The target is integration host factor subunit beta.

Target sequence: MKKSDFIDSLSNNLNNYSEIDISISADLIQKAIIDSLKKRHRIEIRGFGTFCIRDRKSIRARNPKSGESIELPKRSIPYFRASKLLKQRIN

Starting nanobody sequence: QLQLVETGGGLVKPGGSLRLSCVVSGFSIRLMAMAWVRQAPGKELEWVSSIIPVLDETYYEDSVKGRFTISTDNAKNTLYLQMSSLKPEDTAVYYCAREEETDDGDLELHWGQGTQVTVSS

The predicted pose of the binder on its target:
């Protein structure tokens, strides 16, 4: 079974199920994200967002609270972009 | 909300060992880029080590390679820094940090309140 087929099955039933069913769906989505990122594949979860791995060069990062910054080395990082629908529905 | 709570600092003699812990709440550490940074008295912040848990990738600043080990316990959502062969120049406040790229493309670094490590005779 493809990941998209599994997510489609959960989506079809989500409006009619208990808090327990929603919790199981969230765990399965997180597992799918982790599995895809381990392979350095991009994964899009419709209505939620997109995850991928980005190779980042050495760069200065800033703490927005303190204004202090620090040089970070070259590394690969996980990157998340929320969907428009998720941004509209965040309570 | 993301919260980062560092513990495990203390006073230790040169050559000793110490393990720092950082309990993360609000998001899965496995999906984050995590780091330890430190600030010695009167000095600028210094990057120490980074980990990308989902990729099992670790990175170390040259002066700590072979002495410090960064790791995670994903079940406890906790980041660790195992420090050994400690030297007086390792004296600093150590911060657990998370890297976040904003929607605007800026790179932010968020850290907790820190834990003091003092290496002294």

All structures and outcomes here come from computation, and none from experiment.

## Trial 1

The starting binder receives three swaps: M to I at position 32, E to L at 101 and E to D at 108. Together they are predicted to boost binding, so this design becomes the parent, the base for further swaps.

In CDR3, E101 forms salt bridges with target R54 and R56. Leucine gives these up but lies against both arginines and target Y79, suggesting that their nonpolar surfaces suit a hydrophobic partner. Binder position 32 still grazes target P78, and 108 still rests on target P64. Binder I52 and L109 gain contacts with target P78 and A61, respectively. No swap can be credited alone.

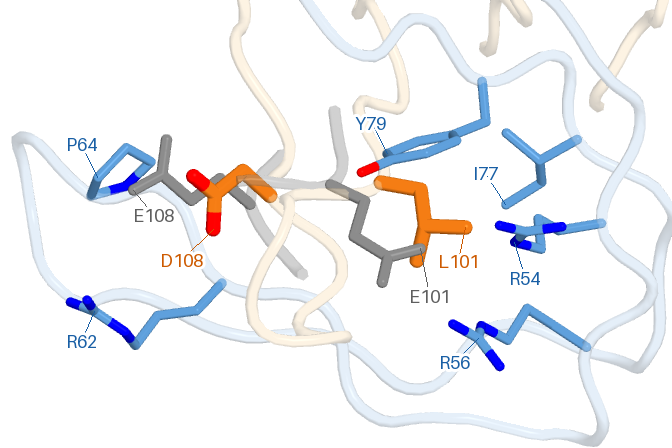
E to L at 101 and E to D at 108 near target R54, R56, P64 and Y79, with old side chains gray, new ones orange and target residues blue. Dashes in these pictures mark polar contacts in a single prediction; the text follows the consensus of the predictions, so the two can differ.

## Trial 2

Swapping E to Q at position 99 and L to M at 101 is predicted to diminish binding sharply. The parent's E99 touches target L72 and pairs with R75, a salt bridge that neutral glutamine cannot make. That loss may matter, but the variant has no reliable modelled complex to inspect.

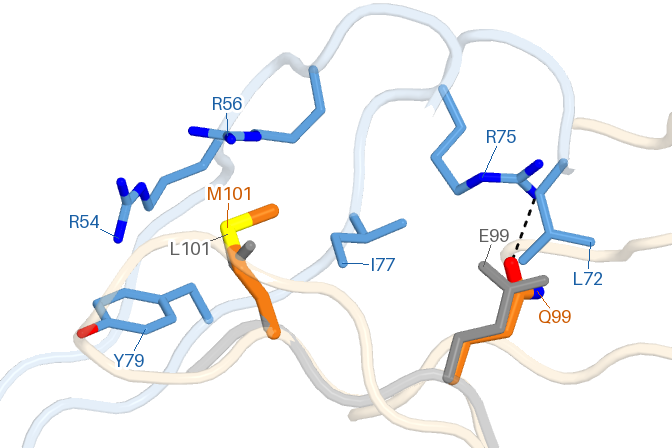
E to Q at 99 and L to M at 101, with target R54, L72, R75 and Y79.

## Trial 3

E to R at position 57 accompanies L to H at 107, and predicted binding is greatly diminished. Position 57 loses its salt bridge to target R40, whose charge arginine shares. H107 keeps the backbone hydrogen bond to target R62 and adds a hydrogen bond to R75, but loses I77. Either swap could be costly.

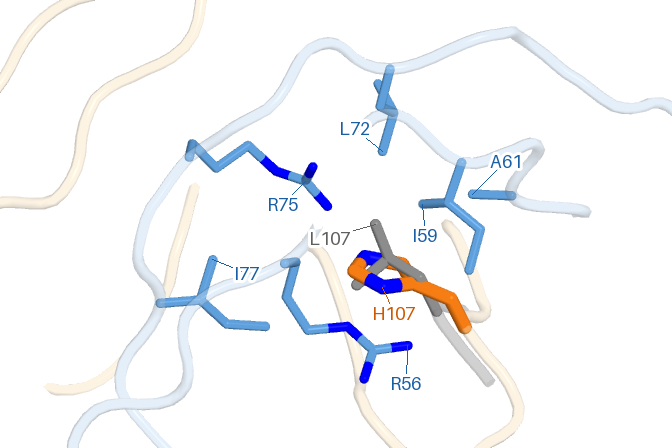
L to H at 107, with target I59, A61, R75 and I77.

## Trial 4

The swaps are S to N at position 28, A to G at 33 and L to T at 107. They are predicted to diminish binding. N28 retains a hydrogen bond to target Q30, and binder position 33 has little contact either way. Threonine hydrogen-bonds to target R56 but leaves I59 and I77, perhaps a poor exchange for nonpolar packing.

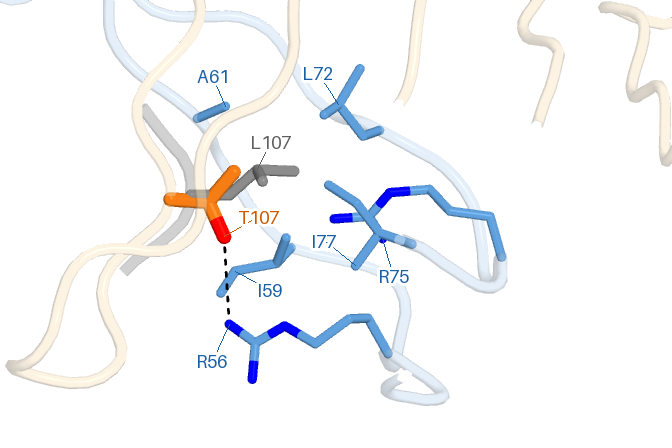
L to T at 107, with target R56, I59, A61 and I77.

## Trial 5

Combining G to W at position 26, D to L at 103 and L to R at 107 is predicted to diminish binding severely. W26 trades a backbone hydrogen bond to target M1 for packing. L103 loses both the hydrogen bond to target Y79 and the salt bridge to K87. R107 brings positive charge beside target R56, and the binder shifts on the target.

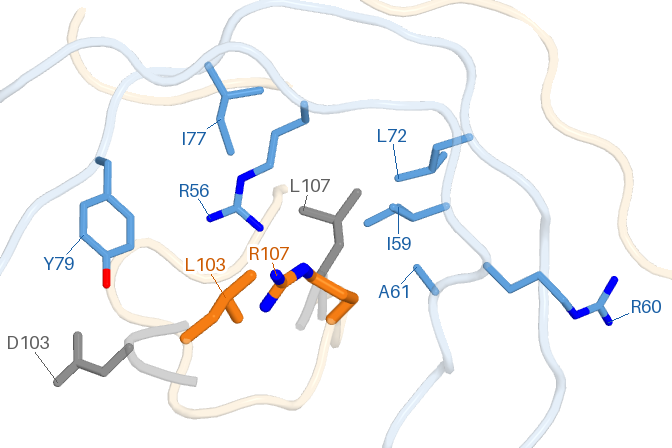
D to L at 103 and L to R at 107, with target R56, I59 and Y79.

## Trial 6

With G to Y at position 105 and H to Y at 110, binding is predicted to diminish greatly. Glycine only brushes target R56 and I59, whereas Y105 lies against target R54. Binder position 110 stays on target P64. These contacts do not explain the decline, though the loop may need glycine's backbone freedom.

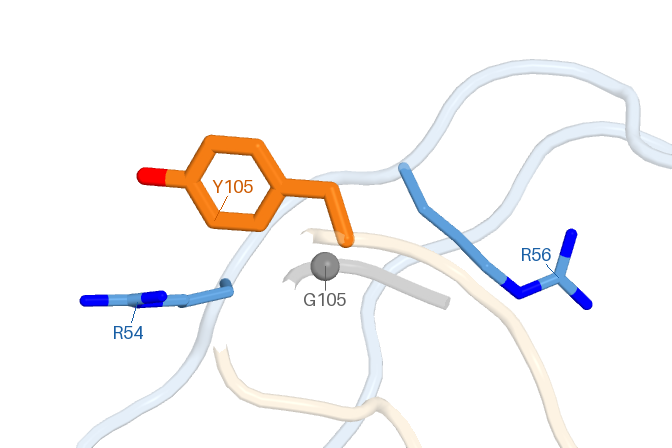
G to Y at 105, with target R54 and R56.

## Trial 7

In CDR1, G to E at position 26 and L to V at 31 are predicted to diminish binding. Valine keeps the contact with target I34. However, binder position 26 loses its backbone hydrogen bond to target M1, and binder S28 its hydrogen bond to target Q30, which may loosen this loop's hold.

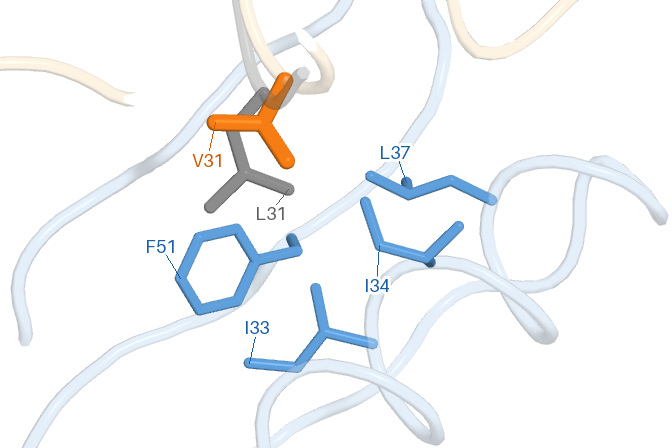
L to V at 31, with target I33, I34 and L37.

## Trial 8

This trial swaps D to Y at position 108 and H to I at 110. The pair is predicted to diminish binding. Both positions touch target P64 before and after, so the more hydrophobic side chains find no new partner and the cause remains unclear.

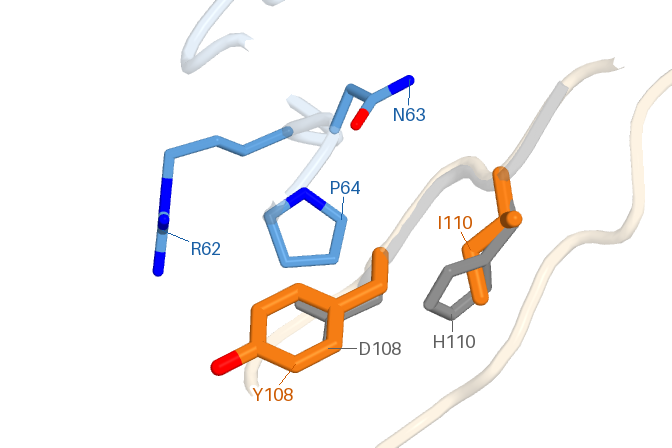
D to Y at 108 and H to I at 110, with target R62, N63 and P64.

## Trial 9

Two glycines change, G to H at position 26 and G to W at 105, and predicted binding diminishes steeply. H26 loses the backbone bond to target M1. W105 meets target R54 and makes a backbone hydrogen bond to R56. As in trial 6, added contact here may come at a cost to loop shape.

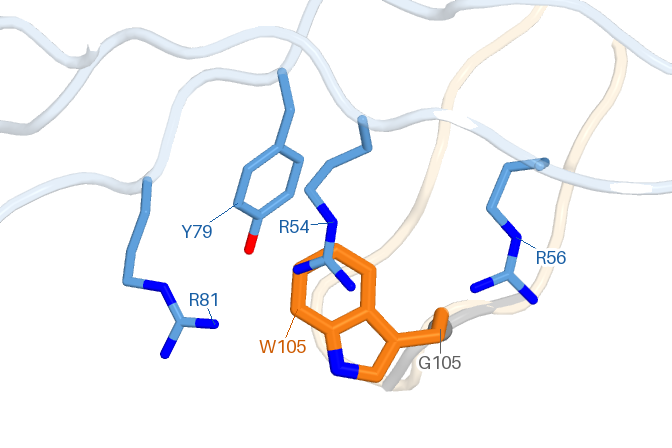
G to W at 105, with target R54, R56, Y79 and R81.

## Trial 10

R to L at position 30 and L to I at 107 are predicted to boost binding, and both pass into the new parent.

L30 preserves contact with target I34 while removing a positive charge near target K38, which binder L55 now touches. I107 keeps the backbone bond to target R62 and the packing with I59, A61 and I77, and also reaches L72. Less repulsion and a closer nonpolar fit may both contribute, despite lost contacts between binder S28 and target Q30 and between binder W47 and target I70.

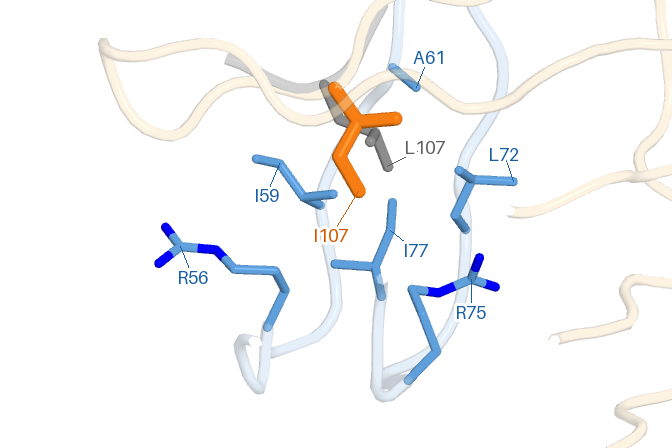
L to I at 107, with target I59, A61, L72 and I77.

## Trial 11

Next come S to N at position 28 and M to L at 34. They are predicted to boost binding, and the parent takes on both. N28 gives up a backbone hydrogen bond to target M1 and only skims Q30 and I34. Binder position 34 has no stable target contact in either form, so the contacts leave the gain unexplained.

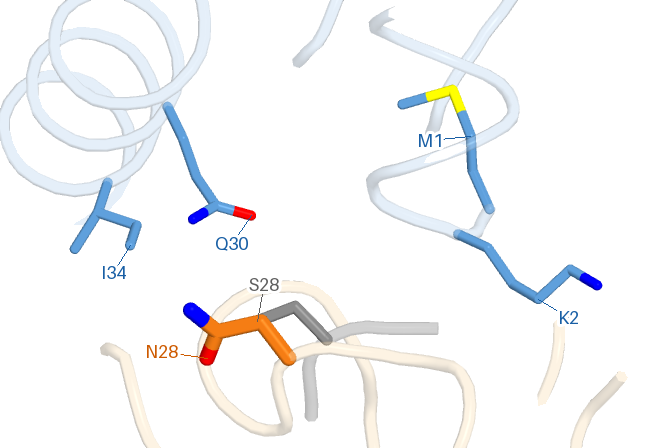
S to N at 28, with target M1, Q30 and I34.

## Trial 12

Swapping L to T at position 55, D to G at 103 and G to L at 105 is predicted to diminish binding strongly. The variant cannot be placed reliably on the target. In the parent, L55 lies against target K38, R40 and I53, D103 engages target Y79 and K87, and G105 makes a backbone hydrogen bond to target R56. Any of these could be disturbed.

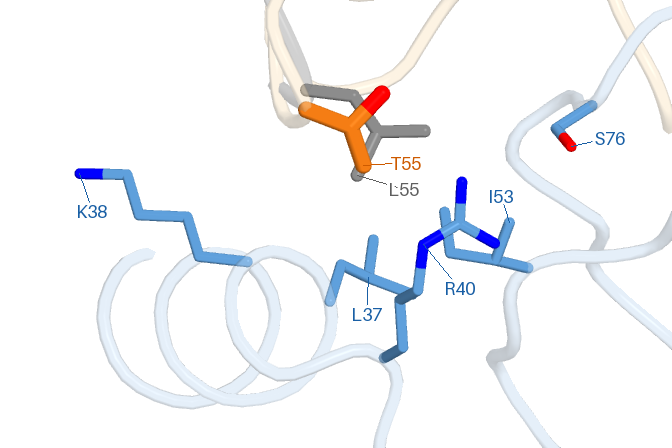
L to T at 55, with target K38, R40 and I53.

## Trial 13

Y to N at position 59 joins E to W at 99. Predicted binding is much diminished, and no dependable complex emerges. Both parent residues engage target R75, tyrosine by packing and glutamate by charge, while tyrosine also hydrogen-bonds to the backbone of target S76. A short amide and a bulky neutral ring probably cannot preserve this arrangement.

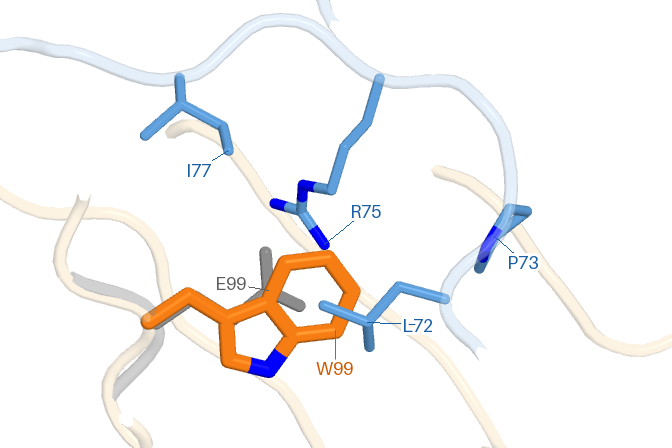
E to W at 99, with target L72, P73 and R75.

## Trial 14

The swaps L to D at position 30, L to G at 31 and I to F at 107 are predicted to diminish binding sharply, leaving the binder's placement uncertain. The first two remove nonpolar side chains near target I34. Phenylalanine may also be too large for isoleucine's place among target I59, A61 and L72.

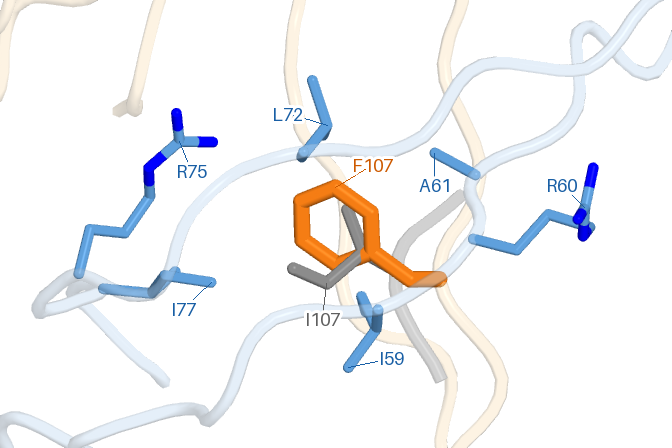
I to F at 107, with target I59, A61 and L72.

## Trial 15

After F to I at position 27 and S to W at 50, binding is predicted to diminish greatly. I27 loses contact with target M1. W50 reaches target L72, P73 and R75, but binder W47 and E99 both lose L72, and binder Y59 loses its bond to target S76. The large ring appears to crowd out its neighbors.

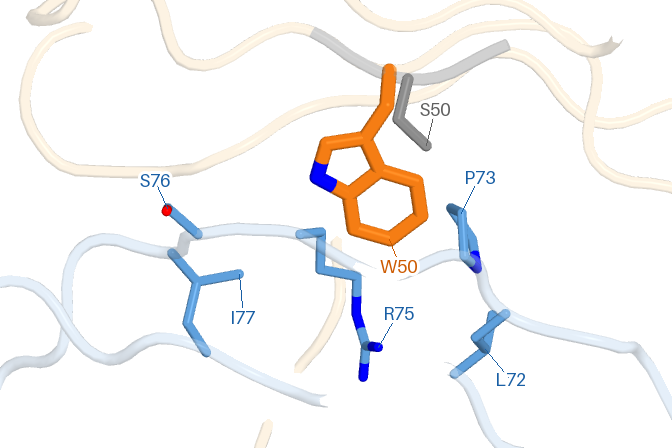
S to W at 50, with target L72, P73, R75 and S76.

## Trial 16

L to D at position 55 and D to G at 106 are predicted to diminish binding. D55 gains a salt bridge to target R40 but gives up leucine's packing with K38, R40 and I53, which may be worth more. Binder position 106 still only grazes target I59, and binder F27 loses target M1.

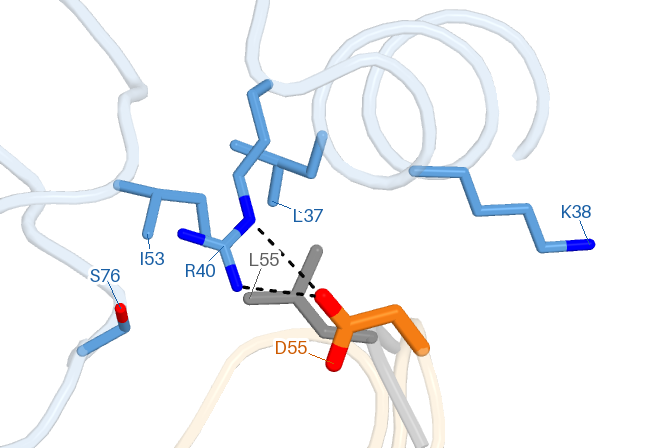
L to D at 55, with target K38, R40 and I53.

## What the predictions favor

The best design is that of trial 11, which also carries the swaps of trials 1 and 10. It is predicted to bind far better than the starting nanobody.

Final sequence: QLQLVETGGGLVKPGGSLRLSCVVSGFNILLIALAWVRQAPGKELEWVSSIIPVLDETYYEDSVKGRFTISTDNAKNTLYLQMSSLKPEDTAVYYCAREELTDDGDIDLHWGQGTQVTVSS

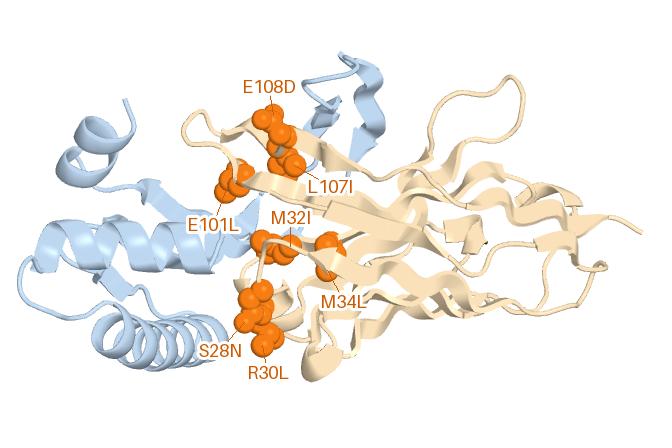
The final complex, with the target pale blue, the binder pale orange and side chains that differ from the start as orange spheres.

The predictions favor medium-sized aliphatic side chains at several binder positions: L30 on target I34, L55 against target K38 and I53, L101 along target R54, R56 and Y79, and I107 among target I59, A61 and L72. Acidic binder residues E57, E99 and D103 pair with target R40, R75 and K87, respectively. The backbones of binder I107 and L109 bond to target R62, while aromatic binder residues F27, W47, Y59 and W111 add packing.

Designs fare worse when they lose those acids, replace G26 or G105, put tryptophan at 50, make 55 polar, or place a polar, charged or aromatic residue at 107. Because every trial combines swaps, these preferences are inferences from groups of changes.